User: The target is the adenylate kinase isoenzyme 6 homolog from Pezizomycotina.

Target sequence: MADEAPAAPPRRNPNIIITGTPGTGKTTHCEALATRIAAAASTAGAAPASNGSSDAVLAELHHIAVNDVVRDRNCHDGWDAEYQSWLVDEDRLLDELEPDMTSERGGCIVDWHACDLFPVSWVDLVVVLTADTESLYDRLALRKYPEAKMQENIDAEIMQVLLQEAHDAFDEGMVVELASNTPDDMEANVDRIVAWVAQWRKDQGIDKADE

Starting minibinder: ELTLVEKYMEFEKENPEEAKEIKEFLFFVFDDDDDEDFYEYMSEEDKKEYKELRELQIDLRKRLKEQ

Co-folded model of the target and the binder:
Amino acid sequence: MADEAPAAPPRRNPNIIITGTPGTGKTTHCEALATRIAAAASTAGAAPASNGSSDAVLAELHHIAVNDVVRDRNCHDGWDAEYQSWLVDEDRLLDELEPDMTSERGGCIVDWHACDLFPVSWVDLVVVLTADTESLYDRLALRKYPEAKMQENIDAEIMQVLLQEAHDAFDEGMVVELASNTPDDMEANVDRIVAWVAQWRKDQGIDKADE
Amino acid sequence: ELTLVEKYMEFEKENPEEAKEIKEFLFFVFDDDDDEDFYEYMSEEDKKEYKELRELQIDLRKRLKEQ
Repeated sequence: MADEAPAAPPRRNPNIIITGTPGTGKTTHCEALATRIAAAASTAGAAPASNGSSDAVLAELHHIAVNDVVRDRNCHDGWDAEYQSWLVDEDRLLDELEPDMTSERGGCIVDWHACDLFPVSWVDLVVVLTADTESLYDRLALRKYPEAKMQENIDAEIMQVLLQEAHDAFDEGMVVELASNTPDDMEANVDRIVAWVAQWRKDQGIDKADE
Repeated sequence: ELTLVEKYMEFEKENPEEAKEIKEFLFFVFDDDDDEDFYEYMSEEDKKEYKELRELQIDLRKRLKEQ
């Protein structure tokens, strides 16, 4: 059968973008999520028999820090002193990310300050982290951001630039806004995403639905 | 003179819940992103403060993994 779209999903783990203004805890969320999924899989993998044991696909997510990819794989045209950031070469970045983002395994947790570069078909969930402006200012000040950059990020947060960009690029049901003002918020957010991953895998037929 | 790590450890002995809150805050602040690099533009005083806080955060994260 030359059917292009068999019942099986195109990937066995979801690709998730976690985005937010610098200081909203993107990397911490991504690391916690990957750790929690790995811990759950280790517990399941310790069981003597899993369904289709030789072909069983355990949940596996891995963190992709996009800024590391840009820097380490030269997906840029150099440093822009005016904007104090790398001039991202978007075509090269997409080329570098494509093998992971389109793999049959999936499971990319994409950590970046933007979300609208990626083809919609690569993405299963977009999480937009938000923070109140006082908390965000305090965090950026501790990171020694220049005043101009702090104000730029605060203004973008007030105007909800990233949330609007996410809704413009992805269907409403794909975008989730999560408040990230405290470490307790982060724990609750990660719990919610972990639950979503488990349900997504059941919905896709990868894991058995509870009877 | 005690390093910031040593000061934190002494504080933790007498103030475990408050120390936990400080640790969680540092993890939240400093492990967020590296999408921009302003270190070379900092004053020498700012570099020192930044480095001390980062070293504390790194040390605390290592200790958590070893538990």

Nothing here is measured in an assay; all structures and effects on binding are computed predictions.

What does F28W/D37S/D46E do in the first trial?

Model: Binder F28 rests against target R139, S180, T182 and M186, D37 grazes target W79, and D46 forms a salt bridge with target K144. The mutations are predicted to weaken binding greatly, so the starting design stays. No reliable pose emerges. Tryptophan may be too bulky for this site, but any of the three could be responsible.

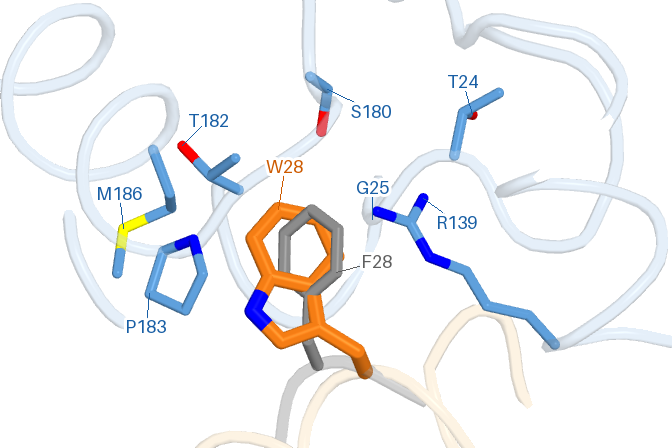
F28W (old side chain gray, new orange) is shown with target residues in blue, including R139, T182 and M186. Only one of the repeated predictions is pictured each time, with dashes for its possible hydrogen bonds; the text goes by what most predictions agree on, which may be fewer bonds.

User: What about F28L/D32N/F38I?

Model: Besides F28, this changes loop residue D32, which has a backbone hydrogen bond with target T27, and helix 3's F38, which lies against target Q84, Y145, P146 and K149. The variant ranks better and becomes the best design so far.

In a shifted pose, L28 meets target R139, T182, P183 and M186 and bonds backbone to backbone with target G25. N32 adds hydrogen bonds with target N67 and D68, while I38 keeps target Y145, P146 and K149. Leucine may let the backbone settle closer, and neutral asparagine probably suits the acidic D68 better than aspartate does, though neither effect is isolated.

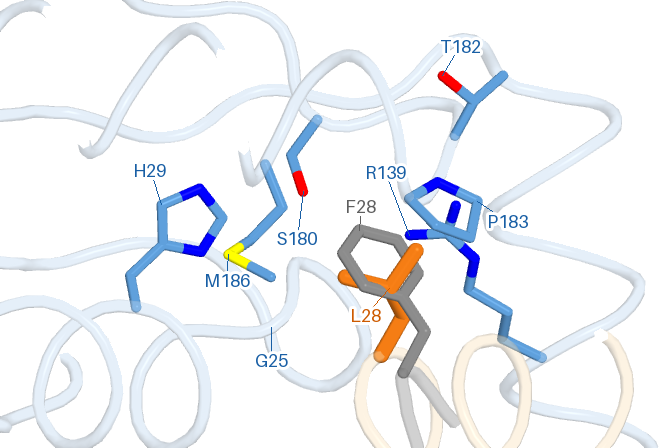
F28L is shown near target G25, R139, P183 and M186.

User: How does D46K/K65L fare?

Model: In binder helix 4, D46 pairs with target K144, and K65 only brushes target E31. This variant is predicted to bind far more weakly and is dropped. Its placement is uncertain, but turning a salt bridge into two facing lysines could cause repulsion.

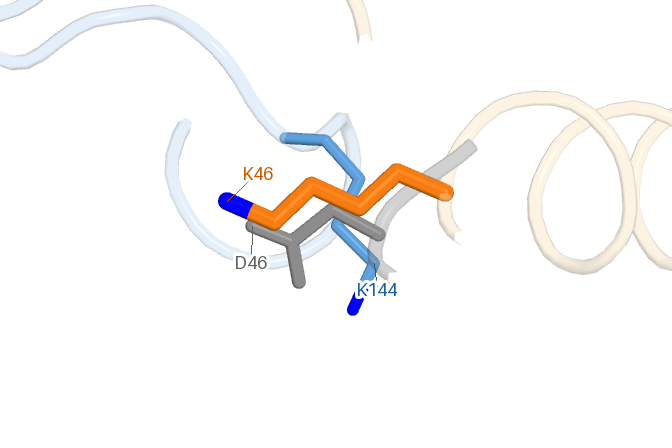
D46K is shown beside target K144.

User: And D35N/D46L?

Model: Binder loop residue D35 makes a salt bridge with target R143 and a hydrogen bond with target Y145, while D46 pairs with target K144. The result ranks far worse than the best design so far, with no dependable pose. Both mutations remove a negative charge facing a positive one, which plausibly explains the loss.

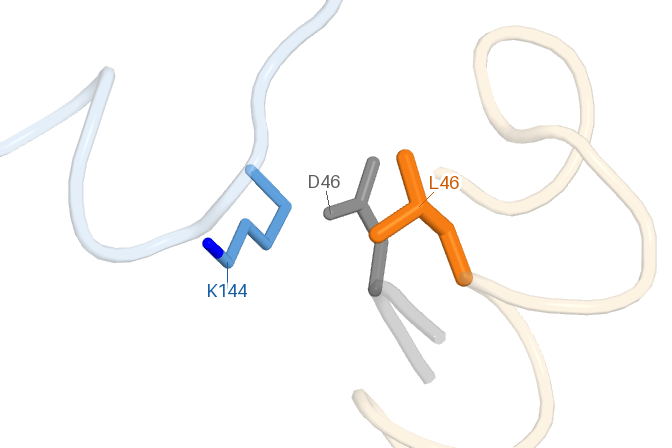
D46L, overlaid on the earlier design's pose, is shown beside target K144.

User: What happens with F30M/E36D/D37E?

Model: Binder F30 leans on target R143, E36 skims target W79 and W86, and D37 touches target Q84 and pairs with target K149. The combination is predicted to diminish binding sharply and is set aside. New contacts cannot be trusted. Since the charges are preserved, side-chain reach or the lost aromatic ring may matter.

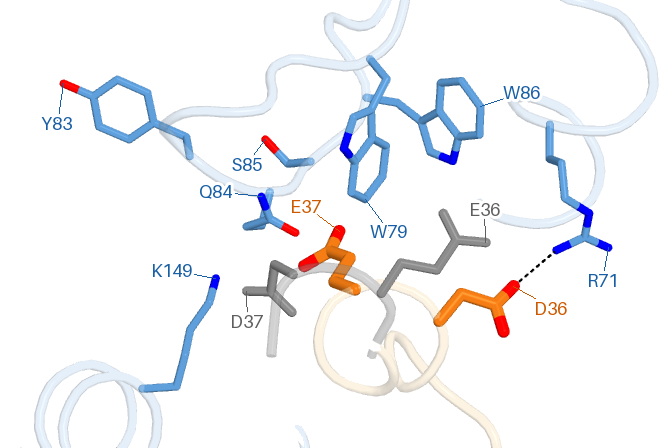
D37E and E36D are shown near target W79, Q84, W86 and K149.

User: What does D37G/E40K do?

Model: Both sit in binder helix 3, where D37 has its salt bridge to target K149 and E40 hardly reaches target Q84. The pair ranks far worse and is not kept. No convincing complex is predicted. Glycine gives up the salt bridge and may loosen the helix, though the charge reversal could also contribute.

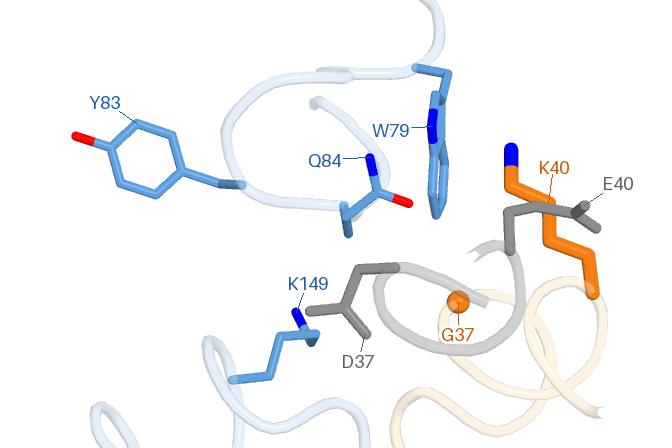
D37G and E40K are shown near target W79, Y83, Q84 and K149.

User: How about F25M/R61K?

Model: Binder F25, in helix 2, contacts target L142. R61, in helix 4, has a hydrogen bond to target T28 and a salt bridge to target E31. Predicted binding is about unchanged, so the best design so far stands. M25 meets target P183 instead, and K61 keeps only the salt bridge. A regained bridge between binder D33 and target R143 may offset the losses.

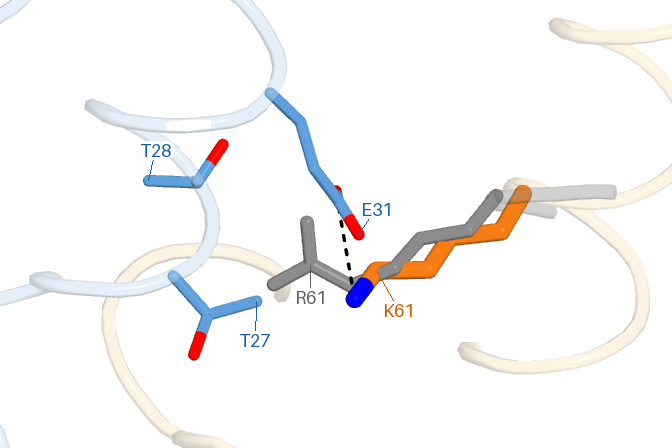
R61K is shown near target T27, T28 and E31.

User: What comes of L28F/L53A?

Model: Binder L28 bonds to target G25 and nestles among target R139, T182, P183 and M186, while L53 in helix 4 touches target L142. The variant is predicted to bind much more weakly and is discarded.

The pose shifts. The restored phenylalanine still touches the target but loses the G25 hydrogen bond and the M186 contact, and A53 makes no lasting contact. Binder D31 also loses its bonds to target G23 and K26, although other loop contacts form. The larger ring may displace the loop, but trimming L53 could matter too.

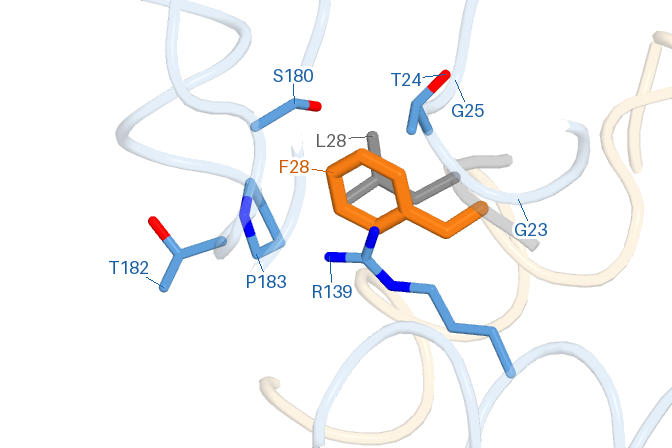
L28F is shown near target T24, G25, R139 and P183.

User: And L28Q/I38L?

Model: Binder L28 occupies the site beside target P183 and M186, and I38 lies against target Y145, P146 and K149. This ranks far worse than the best design so far and yields no credible pose. Polar glutamine may suit those nonpolar neighbors poorly, and leucine's different branching may alter the fit at binder position 38.

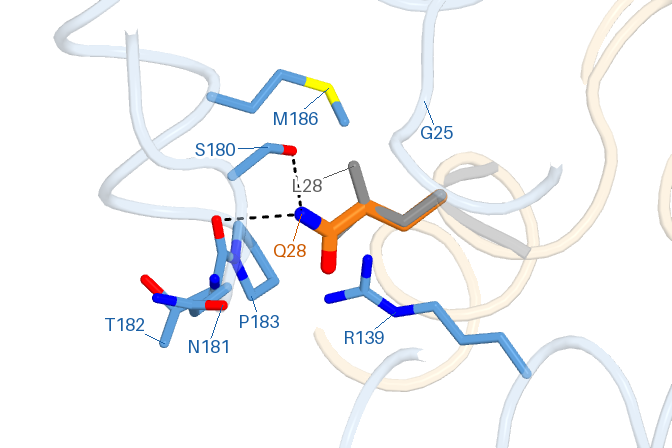
L28Q is shown near target G25, R139, P183 and M186.

User: What is predicted for D31E/R61W/K65E?

Model: Binder D31 bonds to the backbone of target G23 and forms salt bridges with target K26 and R143. R61 holds target T28 and E31, with binder K65 just reaching the latter. These mutations are predicted to weaken binding severely and are rejected. The pose is unresolved, but glutamate may be too long for the loop's site, and the other changes remove positive charge near an acidic target residue.

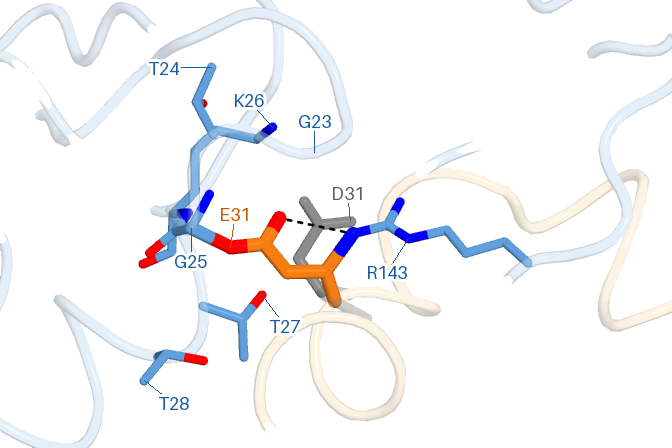
D31E is shown near target G23, K26 and R143.

User: How does F27L/V29A do?

Model: In binder helix 2, F27 rests on target T28 and shares a backbone hydrogen bond with it, while V29 touches target R139, L142 and R143. The pair is predicted to boost binding, giving a new best design so far.

L27 and A29 preserve the backbone hydrogen bonds with target T28 and R143, respectively, while making less contact themselves. Elsewhere, binder F25 gains target D138, F30 gains target L142, and R61 gains target T27. Smaller side chains may let their neighbors approach more closely.

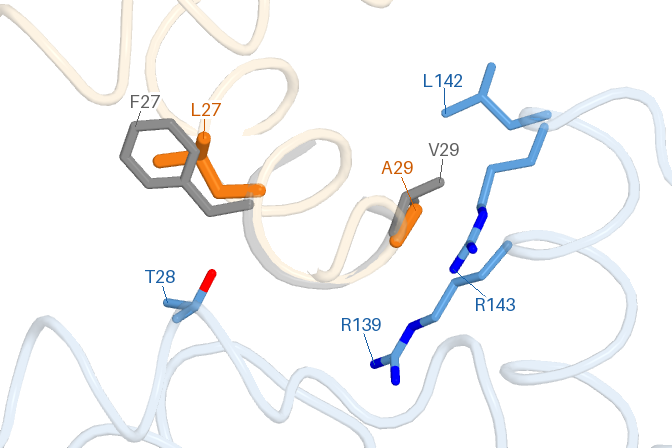
V29A and F27L are shown near target T28, R139, L142 and R143.

User: What about M9L/F25Y/D59V?

Model: Binder M9 and D59 have no consistent target contact, whereas F25 covers target D138, R139 and L142. The variant ranks worse and is not carried forward. Y25 merely grazes target P183, and binder F30 and L53 both lose target L142. The added hydroxyl may fit that patch poorly, though the other mutations could act through the binder's fold.

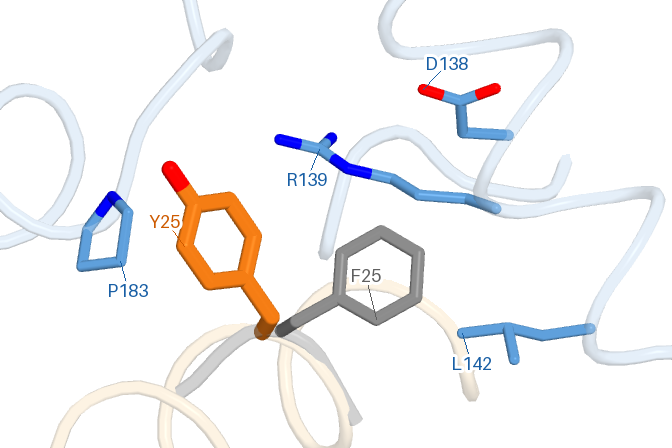
F25Y is shown near target D138, R139, L142 and P183.

User: And E24T/L28M/E49A?

Model: Binder E24 touches target P183, L28 bonds to target G25, and helix 4's E49 pairs with target K144. Together the mutations are predicted to diminish binding greatly, so none is kept. Threonine retains the P183 contact, but methionine touches G25 without the hydrogen bond, and alanine loses K144 entirely. Either lost interaction could account for the drop.

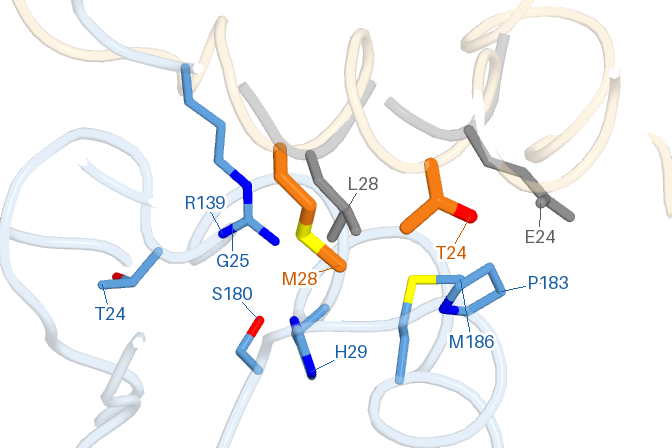
L28M and E24T are shown near target G25, R139, P183 and M186.

User: What does D37G/E40K do on the current background?

Model: Binder D37 now touches target W79 and still pairs with target K149, while E40 has no persistent contact. Again the variant ranks far worse than the best design so far. With no trustworthy pose, contacts cannot tell the two mutations apart.

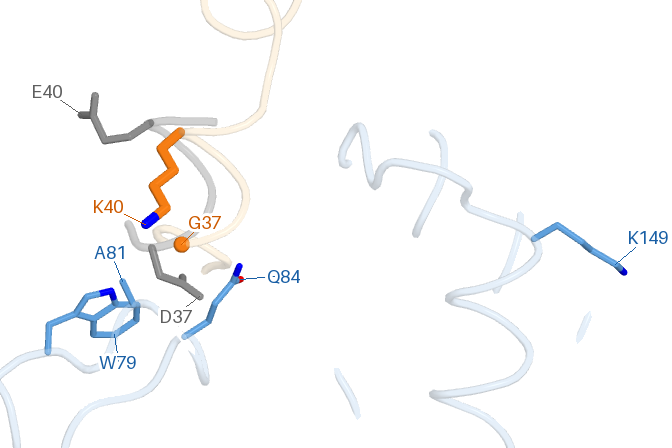
D37G and E40K are shown near target W79, A81, Q84 and K149.

User: How about I22V/E40K?

Model: Neither binder I22, in helix 2, nor E40 is in steady contact with the target. This variant is predicted to bind more tightly and is kept. V22 remains off the interface, while binder K40 and E36 now lie against target W79. Binder R54 also comes near the like-charged target R143, a possible cost.

Lysine's long, positively tipped side chain may suit the tryptophan ring, although I22V could help indirectly. This makes D37G the likelier cause of the earlier D37G/E40K losses.

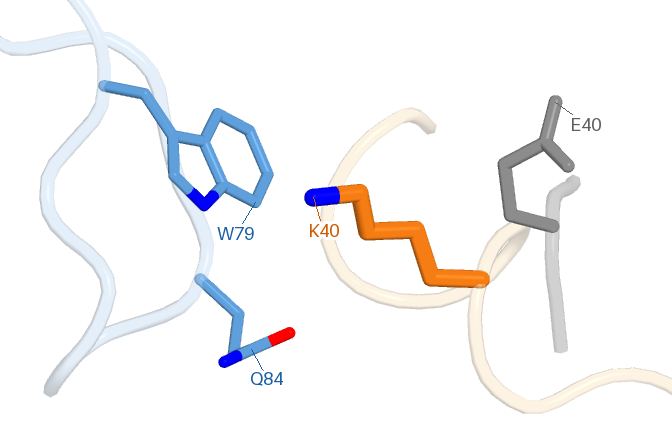
E40K is shown near target W79 and Q84.

User: Which design is best overall?

Model: The one carrying I22V/F27L/F28L/V29A/D32N/F38I/E40K. It ranks far better than the start, and its interface is predicted with confidence.

Final sequence: ELTLVEKYMEFEKENPEEAKEVKEFLLLAFDNDDDEDIYKYMSEEDKKEYKELRELQIDLRKRLKEQ

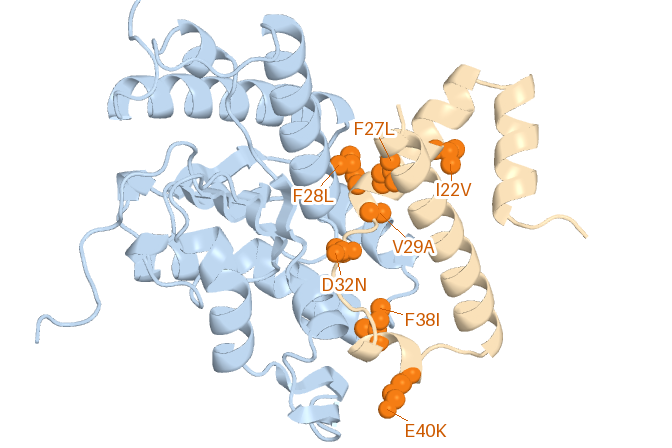
The final complex is shown with the target pale blue, the binder pale orange and the side chains that differ from the start as orange spheres.

User: What does this target want from a binder?

Model: Mutations always come in groups here, so preferences at single positions are inferences. The predictions favor a close fit of binder helix 2 and the following loop against target G23 to T28 and R139 to R143. That means leucine at binder position 28, modest side chains such as L27 and A29 beside it, and nonpolar F25, F30 and L53 around target L142.

They also favor binder acids facing the target's positive charges: D31 and D33 at target K26, D31 and D35 at target R143, and D46 and E49 at target K144. Neutral N32 suits target D68, I38 fits target Y145 and P146, K40 meets target W79, and arginine or lysine at binder position 61 pairs with target E31.

On the binder, the predictions argue against aromatic residues, glutamine or methionine at 28, tyrosine at 25 and glycine at 37. They also discourage removing the acids at 35, 46 and 49, or even lengthening those at 31, 37 and 46.